User: How does this 63-residue minibinder sit on its target, a DUF4828 domain-containing protein from Ligilactobacillus?

Target: MKLKRFGKRRPNLNRNKLRKLFRLNKKHPKQNNALPAIYSGNWKFIDERSSRTHHLLISSDLAISLDGRSLPGSVLNLSQKELVFLDTYGYHLRIDAVDAHPISVYDEADNRVYQLYAARPSNH

Starting design: SIREEIESAIESLQQAIIDLIDFKAYIYQNIGPSKEAKKAMDTANEIISIFDEQIEELKELLQ

Co-folded model of the target and the binder:
């Protein structure tokens, strides 16, 4: 065999040393754990023009569903005062919070601001 | 009467706004993202804004 075992030979540091380096390099900011909880939940808002109620579901990993449909996109900003989401159409959704409670959503696709309410104030 | 005709015009504009909202919902749900789809939805938003202004002007005549 003329080929050296170049690609198959690996140092033995891929066991514990690689896992240790992986953990040191994968330090995560712990301050982010509380921020998603501000926004996650079942919310509703009303479009007075059509008298329609819309349901906004935000999961704990900040996936967003509107009226039962997953909204493809990504979170651009997350803080105690706002969550900014960019959908794949290029429209922003900005949820504003006061005292760790979402109060409004700016929906750029509709060019409107809506008040947010809890969709289920009681499970019973 | 003139009042009844103004009210009928307002209702027609309100229905057109609802139809444009439904048009945007159809695009968002069924057509998928594109520059053309975004332009269509943005154009619908501009038309809705114009109709809202016309509704307010017509309502002023009822005062």
């Amino acid at each position: 065999m003329k080929l050296k075992r170049f690609g198959k030979r690996r140092p033995n540091l891929n066991r514990n040393k690689l896992r240790k380096l992986f953990r040191l390099n994968k330090k995560h900011p712990k301050q982010n754990n509380a921020l998603p909880a501000i926004y996650s939940g079942n919310w509703k808002f009303i479009d007075e023009r059509s008298s329609r109620t819309h349901h906004l579901l935000i999961s704990s990993d900040l996936a967003i569903s509107l009226d039962g449909r997953s909204l493809p996109g990504s979170v651009l900003n997350l803080s105690q005062k706002e969550l900014v989401f960019l959908d794949t159409y290029g429209y922003h959704l900005r949820i504003d919070a006061v005292d760790a409670h979402p109060i409004s959503v700016y929906d750029e696709a509709d060019n409107r601001v809506y008040q947010l309410y809890a969709a289920r104030p009681s499970n019973h | 009467s003139i009042r009844e005709e103004i009210e009928s015009a307002i209702e027609s504009l309100q229905q057109a706004i609802i139809d444009l909202i439904d048009f945007k919902a159809y695009i968002y749900q069924n057509i998928g993202p594109s520059k053309e789809a975004k332009k269509a939805m943005d154009t619908a938003n501009e038309i809705i804004s114009i109709f809202d202004e016309q509704i307010e002007e017509l309502k002023e005549l009822l005062q």

Advisor: All structures and effects here are computed predictions, unconfirmed by experiment. The binder uses two helices and their connecting loop. On helix 1, I18, I21 and D22 meet target S50, R49 and R52 respectively, while Y28 lies against target L71, D87 and Y89. The loop touches target T88 and Y89, and K38 and M41 on helix 2 rest against target Y89 and Y91.

User: What does I21W do?

Advisor: It is predicted to bind worse. The isoleucine rests against target R49, whereas with tryptophan the binder has no reliable placement. The large ring may fit poorly there, and the starting design stays.

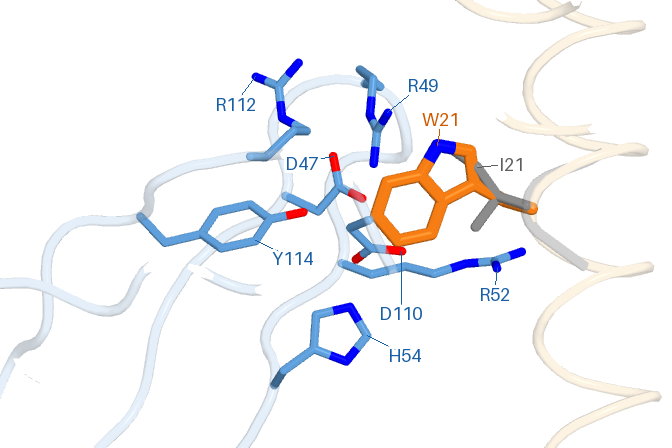
I21W overlaid on the earlier pose near target R49, R52 and D110, with the old side chain gray, the new one orange and target residues blue. Only one of the repeated predictions is pictured each time, with dashes for its possible hydrogen bonds; some don't hold up in repeat predictions, and the text doesn't count them.

User: What about M41R?

Advisor: This change is also predicted to bind worse and is dropped. Methionine lies against target Y89 and Y91, and arginine leaves the pose uncertain. Those rings may prefer an uncharged, hydrophobic neighbour.

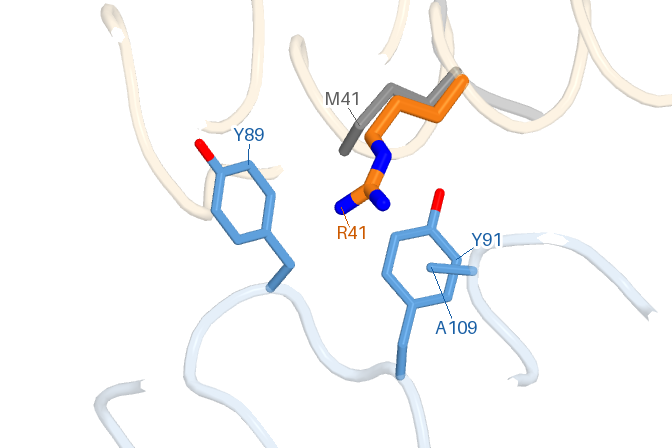
M41R superimposed on the earlier pose beside target Y89, Y91 and A109.

User: And I21W together with K38Y?

Advisor: The pair is predicted to bind worse than the start, with no dependable pose. Besides the contact with target R49, it alters a lysine that touches target Y89 and Y91 and makes a backbone hydrogen bond to the latter. Since I21W is unfavorable alone, the effect of K38Y is unclear.

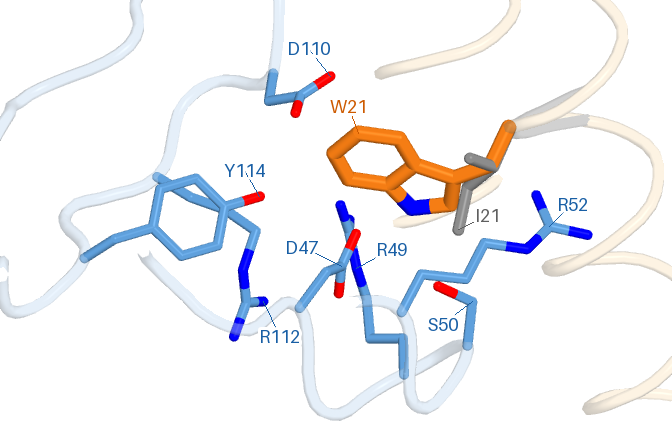
I21W placed on the earlier pose near target R49, S50 and R52.

User: How do P33Y and M41I fare?

Advisor: Together they are predicted to bind worse, so the start stands. The loop proline originally touches target T88 and Y89, and the methionine both tyrosines, but the variant cannot be placed reliably. Losing proline's rigidity could matter, though this step does not separate the changes.

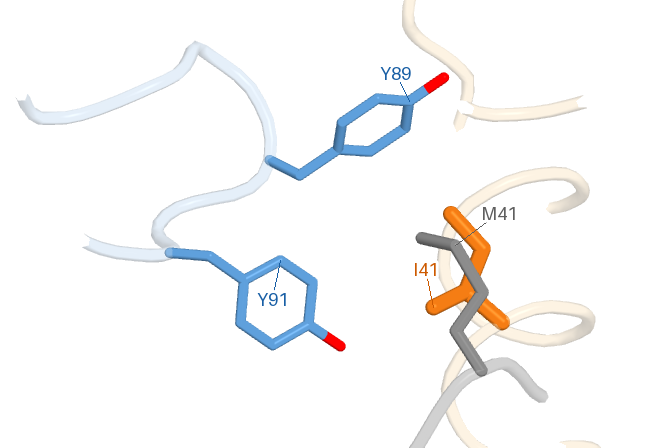
M41I beside target Y89 and Y91.

User: What happens with G32A?

Advisor: It is predicted to bind better and becomes the best design so far. The loop glycine's backbone hydrogen bond to target Y89 gives way to a glancing contact, and binder K24 loses its bond to the backbone of target A109. However, binder A37 now settles against Y89. Alanine may restrict the loop to a helpful shape.

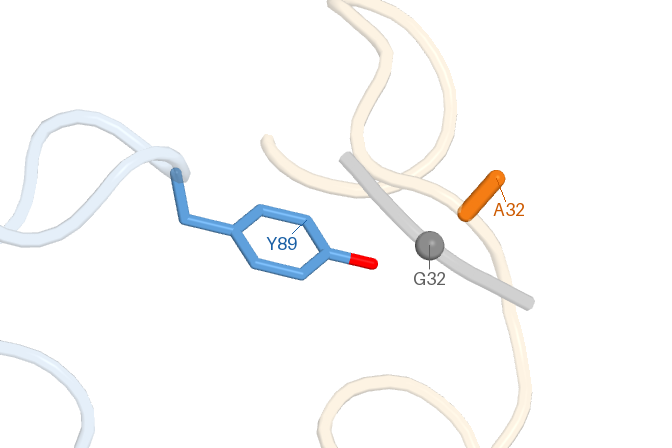
G32A next to target Y89.

User: On that design, what do D22L and M41E do?

Advisor: They are predicted to bind far worse, with no trustworthy pose, and neither is kept. Leucine cannot form the aspartate's salt bridge to target R52, and glutamate brings charge to where methionine meets target Y89 and Y91. Either could be costly.

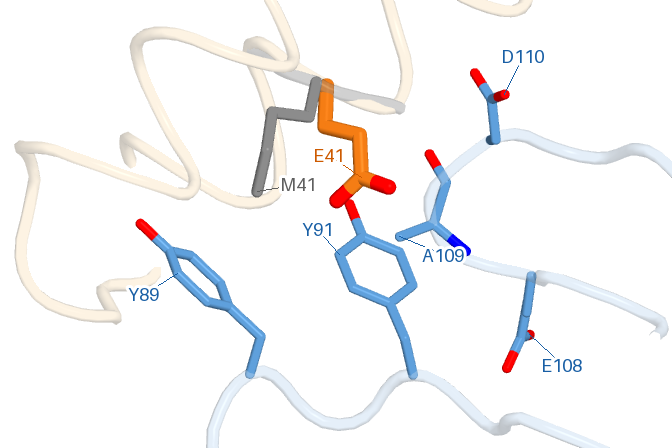
M41E overlaid on the earlier pose near target Y89, Y91, E108 and D110.

User: And I21R with I27L?

Advisor: This variant is predicted to bind far worse than the best design so far, and its placement is unresolved. Arginine would put positive charge where I21 touches target R49, so repulsion is plausible. Binder I27 bonds to target Y89 through its backbone, which says little about leucine's effect.

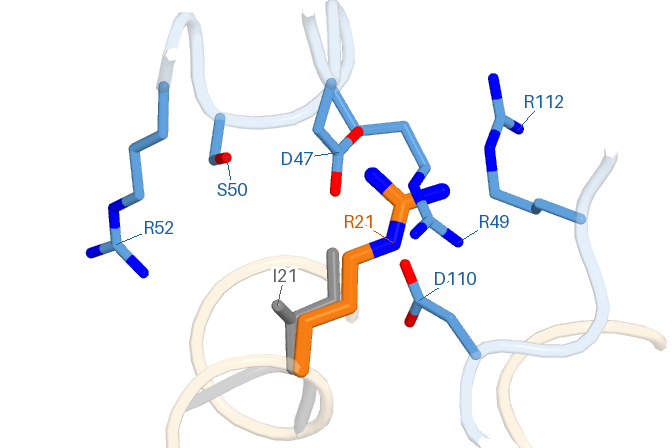
I21R set on the earlier pose among target D47, R49, R52 and D110.

User: What does N30S do?

Advisor: It is predicted to bind about the same and is not adopted. Neither side chain at this helix 1 position makes a lasting contact with the target.

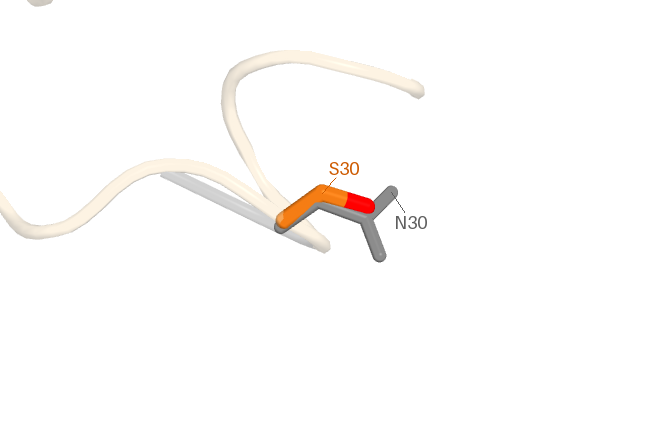
N30S with the old binder overlaid on the new pose and no target residue near enough to draw.

User: What about Q29D with M41D?

Advisor: The combination is predicted to bind far worse, lacks a reliable pose and is discarded. Binder Q29 lies against target R69, where an acid might seem suitable. At 41, though, short, charged aspartate is probably a poor partner for target Y89 and Y91. Aspartate also tends to destabilize helices, so both changes could contribute.

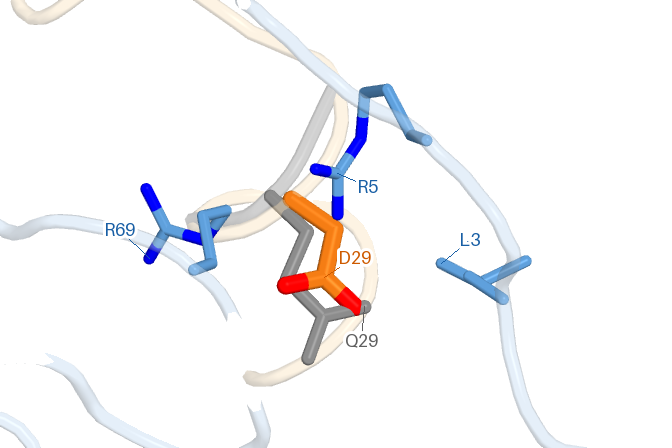
Q29D superimposed on the earlier pose near target L3, R5 and R69.

User: How do Y28E and Q29K turn out?

Advisor: They are predicted to bind far worse and are set aside, with no clear pose. Binder Y28 touches target R69, L71, D87, Y89 and A109 and hydrogen-bonds to D87. Glutamate gives up that broad ring and may repel D87, while lysine at 29 may repel R69.

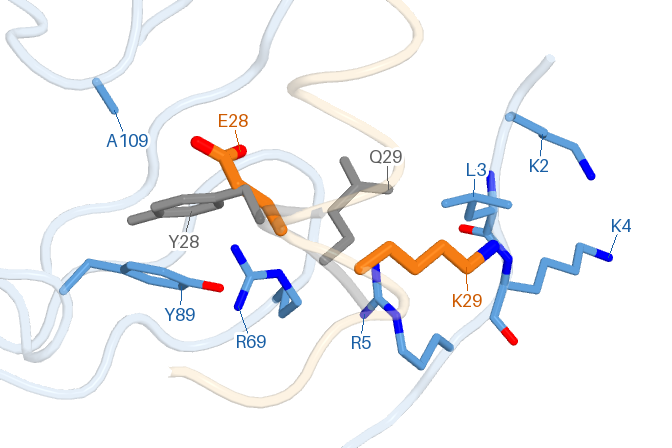
Y28E and Q29K placed on the earlier pose near target R69, Y89 and A109.

User: And M41I with D52L?

Advisor: This pair is predicted to bind far better, and both join G32A. Isoleucine preserves the contacts with target Y89 and Y91. Further along helix 2, binder D52 has no stable partner, but leucine reaches target R49, presumably using the arginine's hydrocarbon stretch. The gain comes despite binder K24 now lying near the like-charged R49. The added packing is a tempting explanation, but neither change is tested alone.

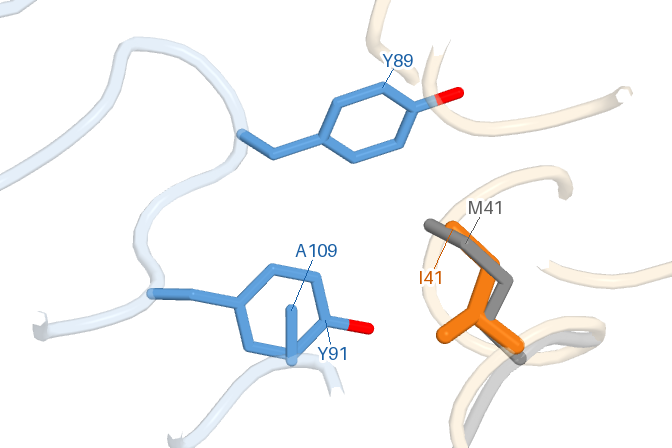
M41I with target Y89, Y91 and A109.

User: What do Q29W and S49D do?

Advisor: They are predicted to bind better, and both carry forward. Glutamine at this point touches and hydrogen-bonds to target R69, whereas tryptophan spreads across target L66, R69, S70 and L71. Binder position 49 has no persistent contact before or after, and binder N45 loses its contact with target N111. The ring's wider coverage may explain the gain, although this step does not isolate it.

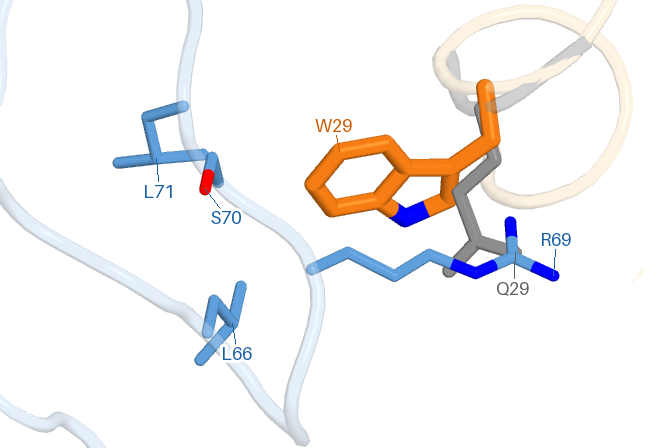
Q29W beside target L66, R69, S70 and L71.

User: What about W29E with I41R?

Advisor: The variant is predicted to bind worse, so W29 and I41 stay. Glutamate forms a salt bridge with target R69 but gives up L66, S70 and L71. Arginine still lies against both target tyrosines and hydrogen-bonds to Y91, while binder K38 loses its backbone bond there. The new polar contacts apparently do not repay the losses.

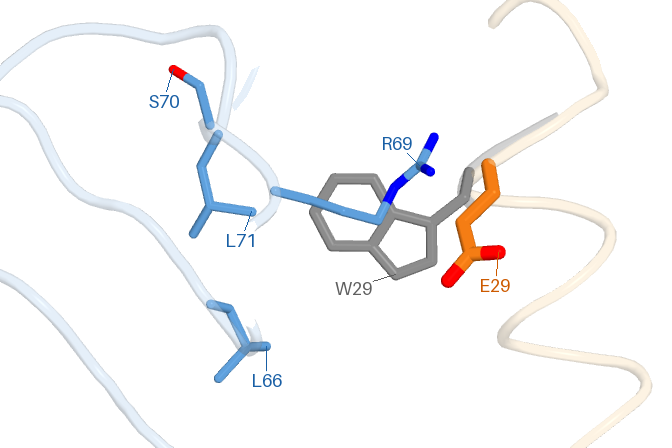
W29E with target L66, R69, S70 and L71.

User: And S34N?

Advisor: Predicted binding is essentially unchanged, and serine stays. Either residue at this loop position only grazes target Y89.

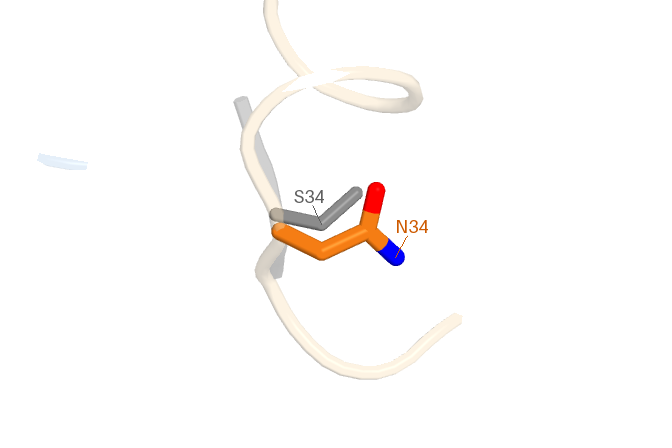
S34N, with no target residue close enough to show.

User: How does I21K fare?

Advisor: It is predicted to bind worse and is not kept. Lysine trades the contact with target R49 for one with S50 and salt bridges to target D47 and D110. Binder D49 also pairs with target R112, and binder K24 is no longer close to target R49. These contacts look favorable and do not explain the result. With the earlier tryptophan, it suggests that a moderately sized hydrophobic residue suits this position.

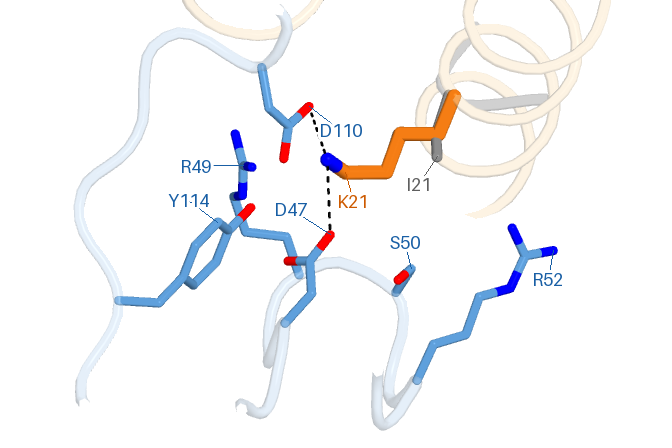
I21K among target D47, R49, S50 and D110.

User: What does D22G do?

Advisor: This change is predicted to bind worse, so aspartate remains. The salt bridge to target R52 disappears and glycine offers no replacement. That suggests the charge pair matters, though glycine may also loosen helix 1.

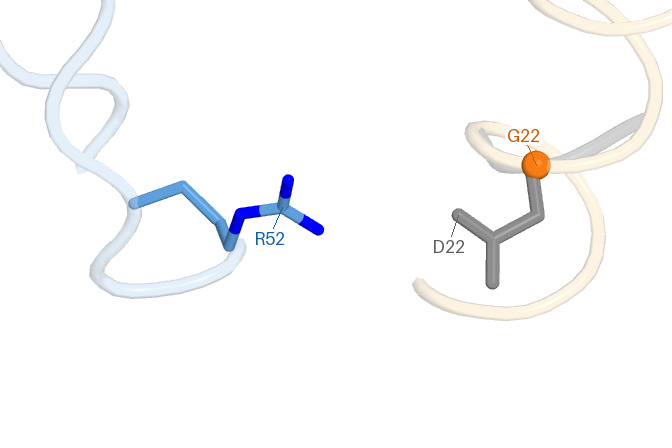
D22G next to target R52.

User: And I18H with L52E?

Advisor: Together they are predicted to bind worse and are dropped. Histidine keeps the contact with target S50 and adds a hydrogen bond to the backbone of target R49. Glutamate abandons leucine's packing on R49 for a salt bridge to target R112, which binder D49 also engages. Binder Y28 gains target A109, and binder N45 shifts from target D110 to N111. Losing the leucine may outweigh these additions, but histidine could share the cost.

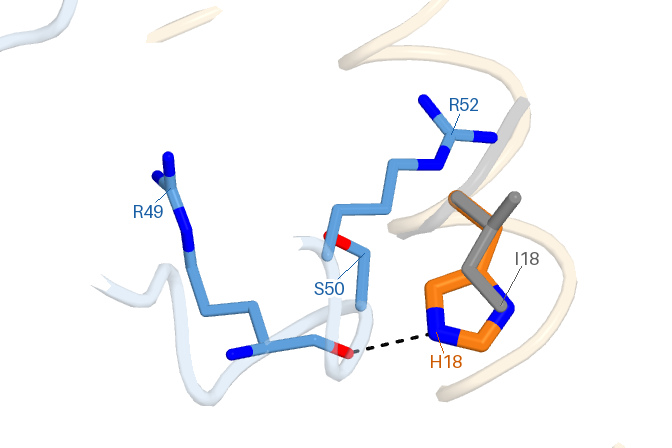
I18H near target R49, S50 and R52.

User: Which design is best overall?

Advisor: The one carrying Q29W, G32A, M41I, S49D and D52L. It is predicted to bind far better than the start, with a confidently modelled interface.

Final design: SIREEIESAIESLQQAIIDLIDFKAYIYWNIAPSKEAKKAIDTANEIIDIFLEQIEELKELLQ

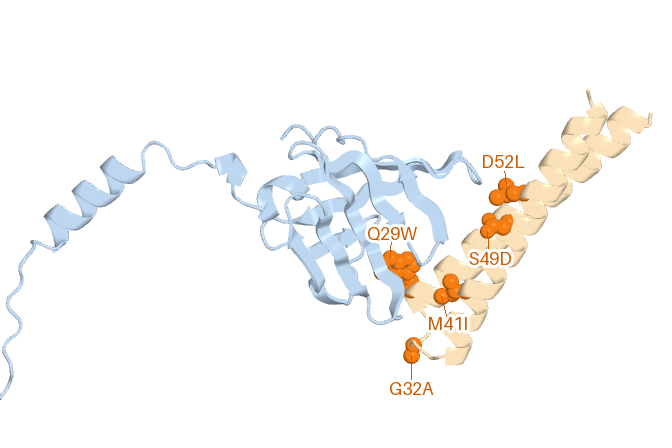
The final complex, with the target pale blue, the binder pale orange and side chains that differ from the start as orange spheres.

User: What does this target want from a binder?

Advisor: The predictions favor hydrophobic and aromatic packing supported by a few polar contacts. Target Y89 and Y91 are covered by binder P33, A37, K38 and a nonpolar residue at 41, with alanine preferred to glycine at loop position 32. Aromatic residues at binder 28 and 29 cover the patch around target R69 and L71. Target R49, despite its charge, appears to suit aliphatic partners at binder 21 and 52.

Among polar contacts, the predictions favor keeping binder D22 opposite target R52. The best design also retains hydrogen bonds from binder Y28 to target D87 and from binder D42 to target Y91. The small polar swaps at binder 30 and 34 matter little.

They disfavor charge at binder 41, tryptophan or positive charge at 21, and glutamate at 28, 29 or 52, though much of that evidence comes from paired changes. Wherever a variant here trades hydrophobic packing for new salt bridges, it is predicted to bind worse.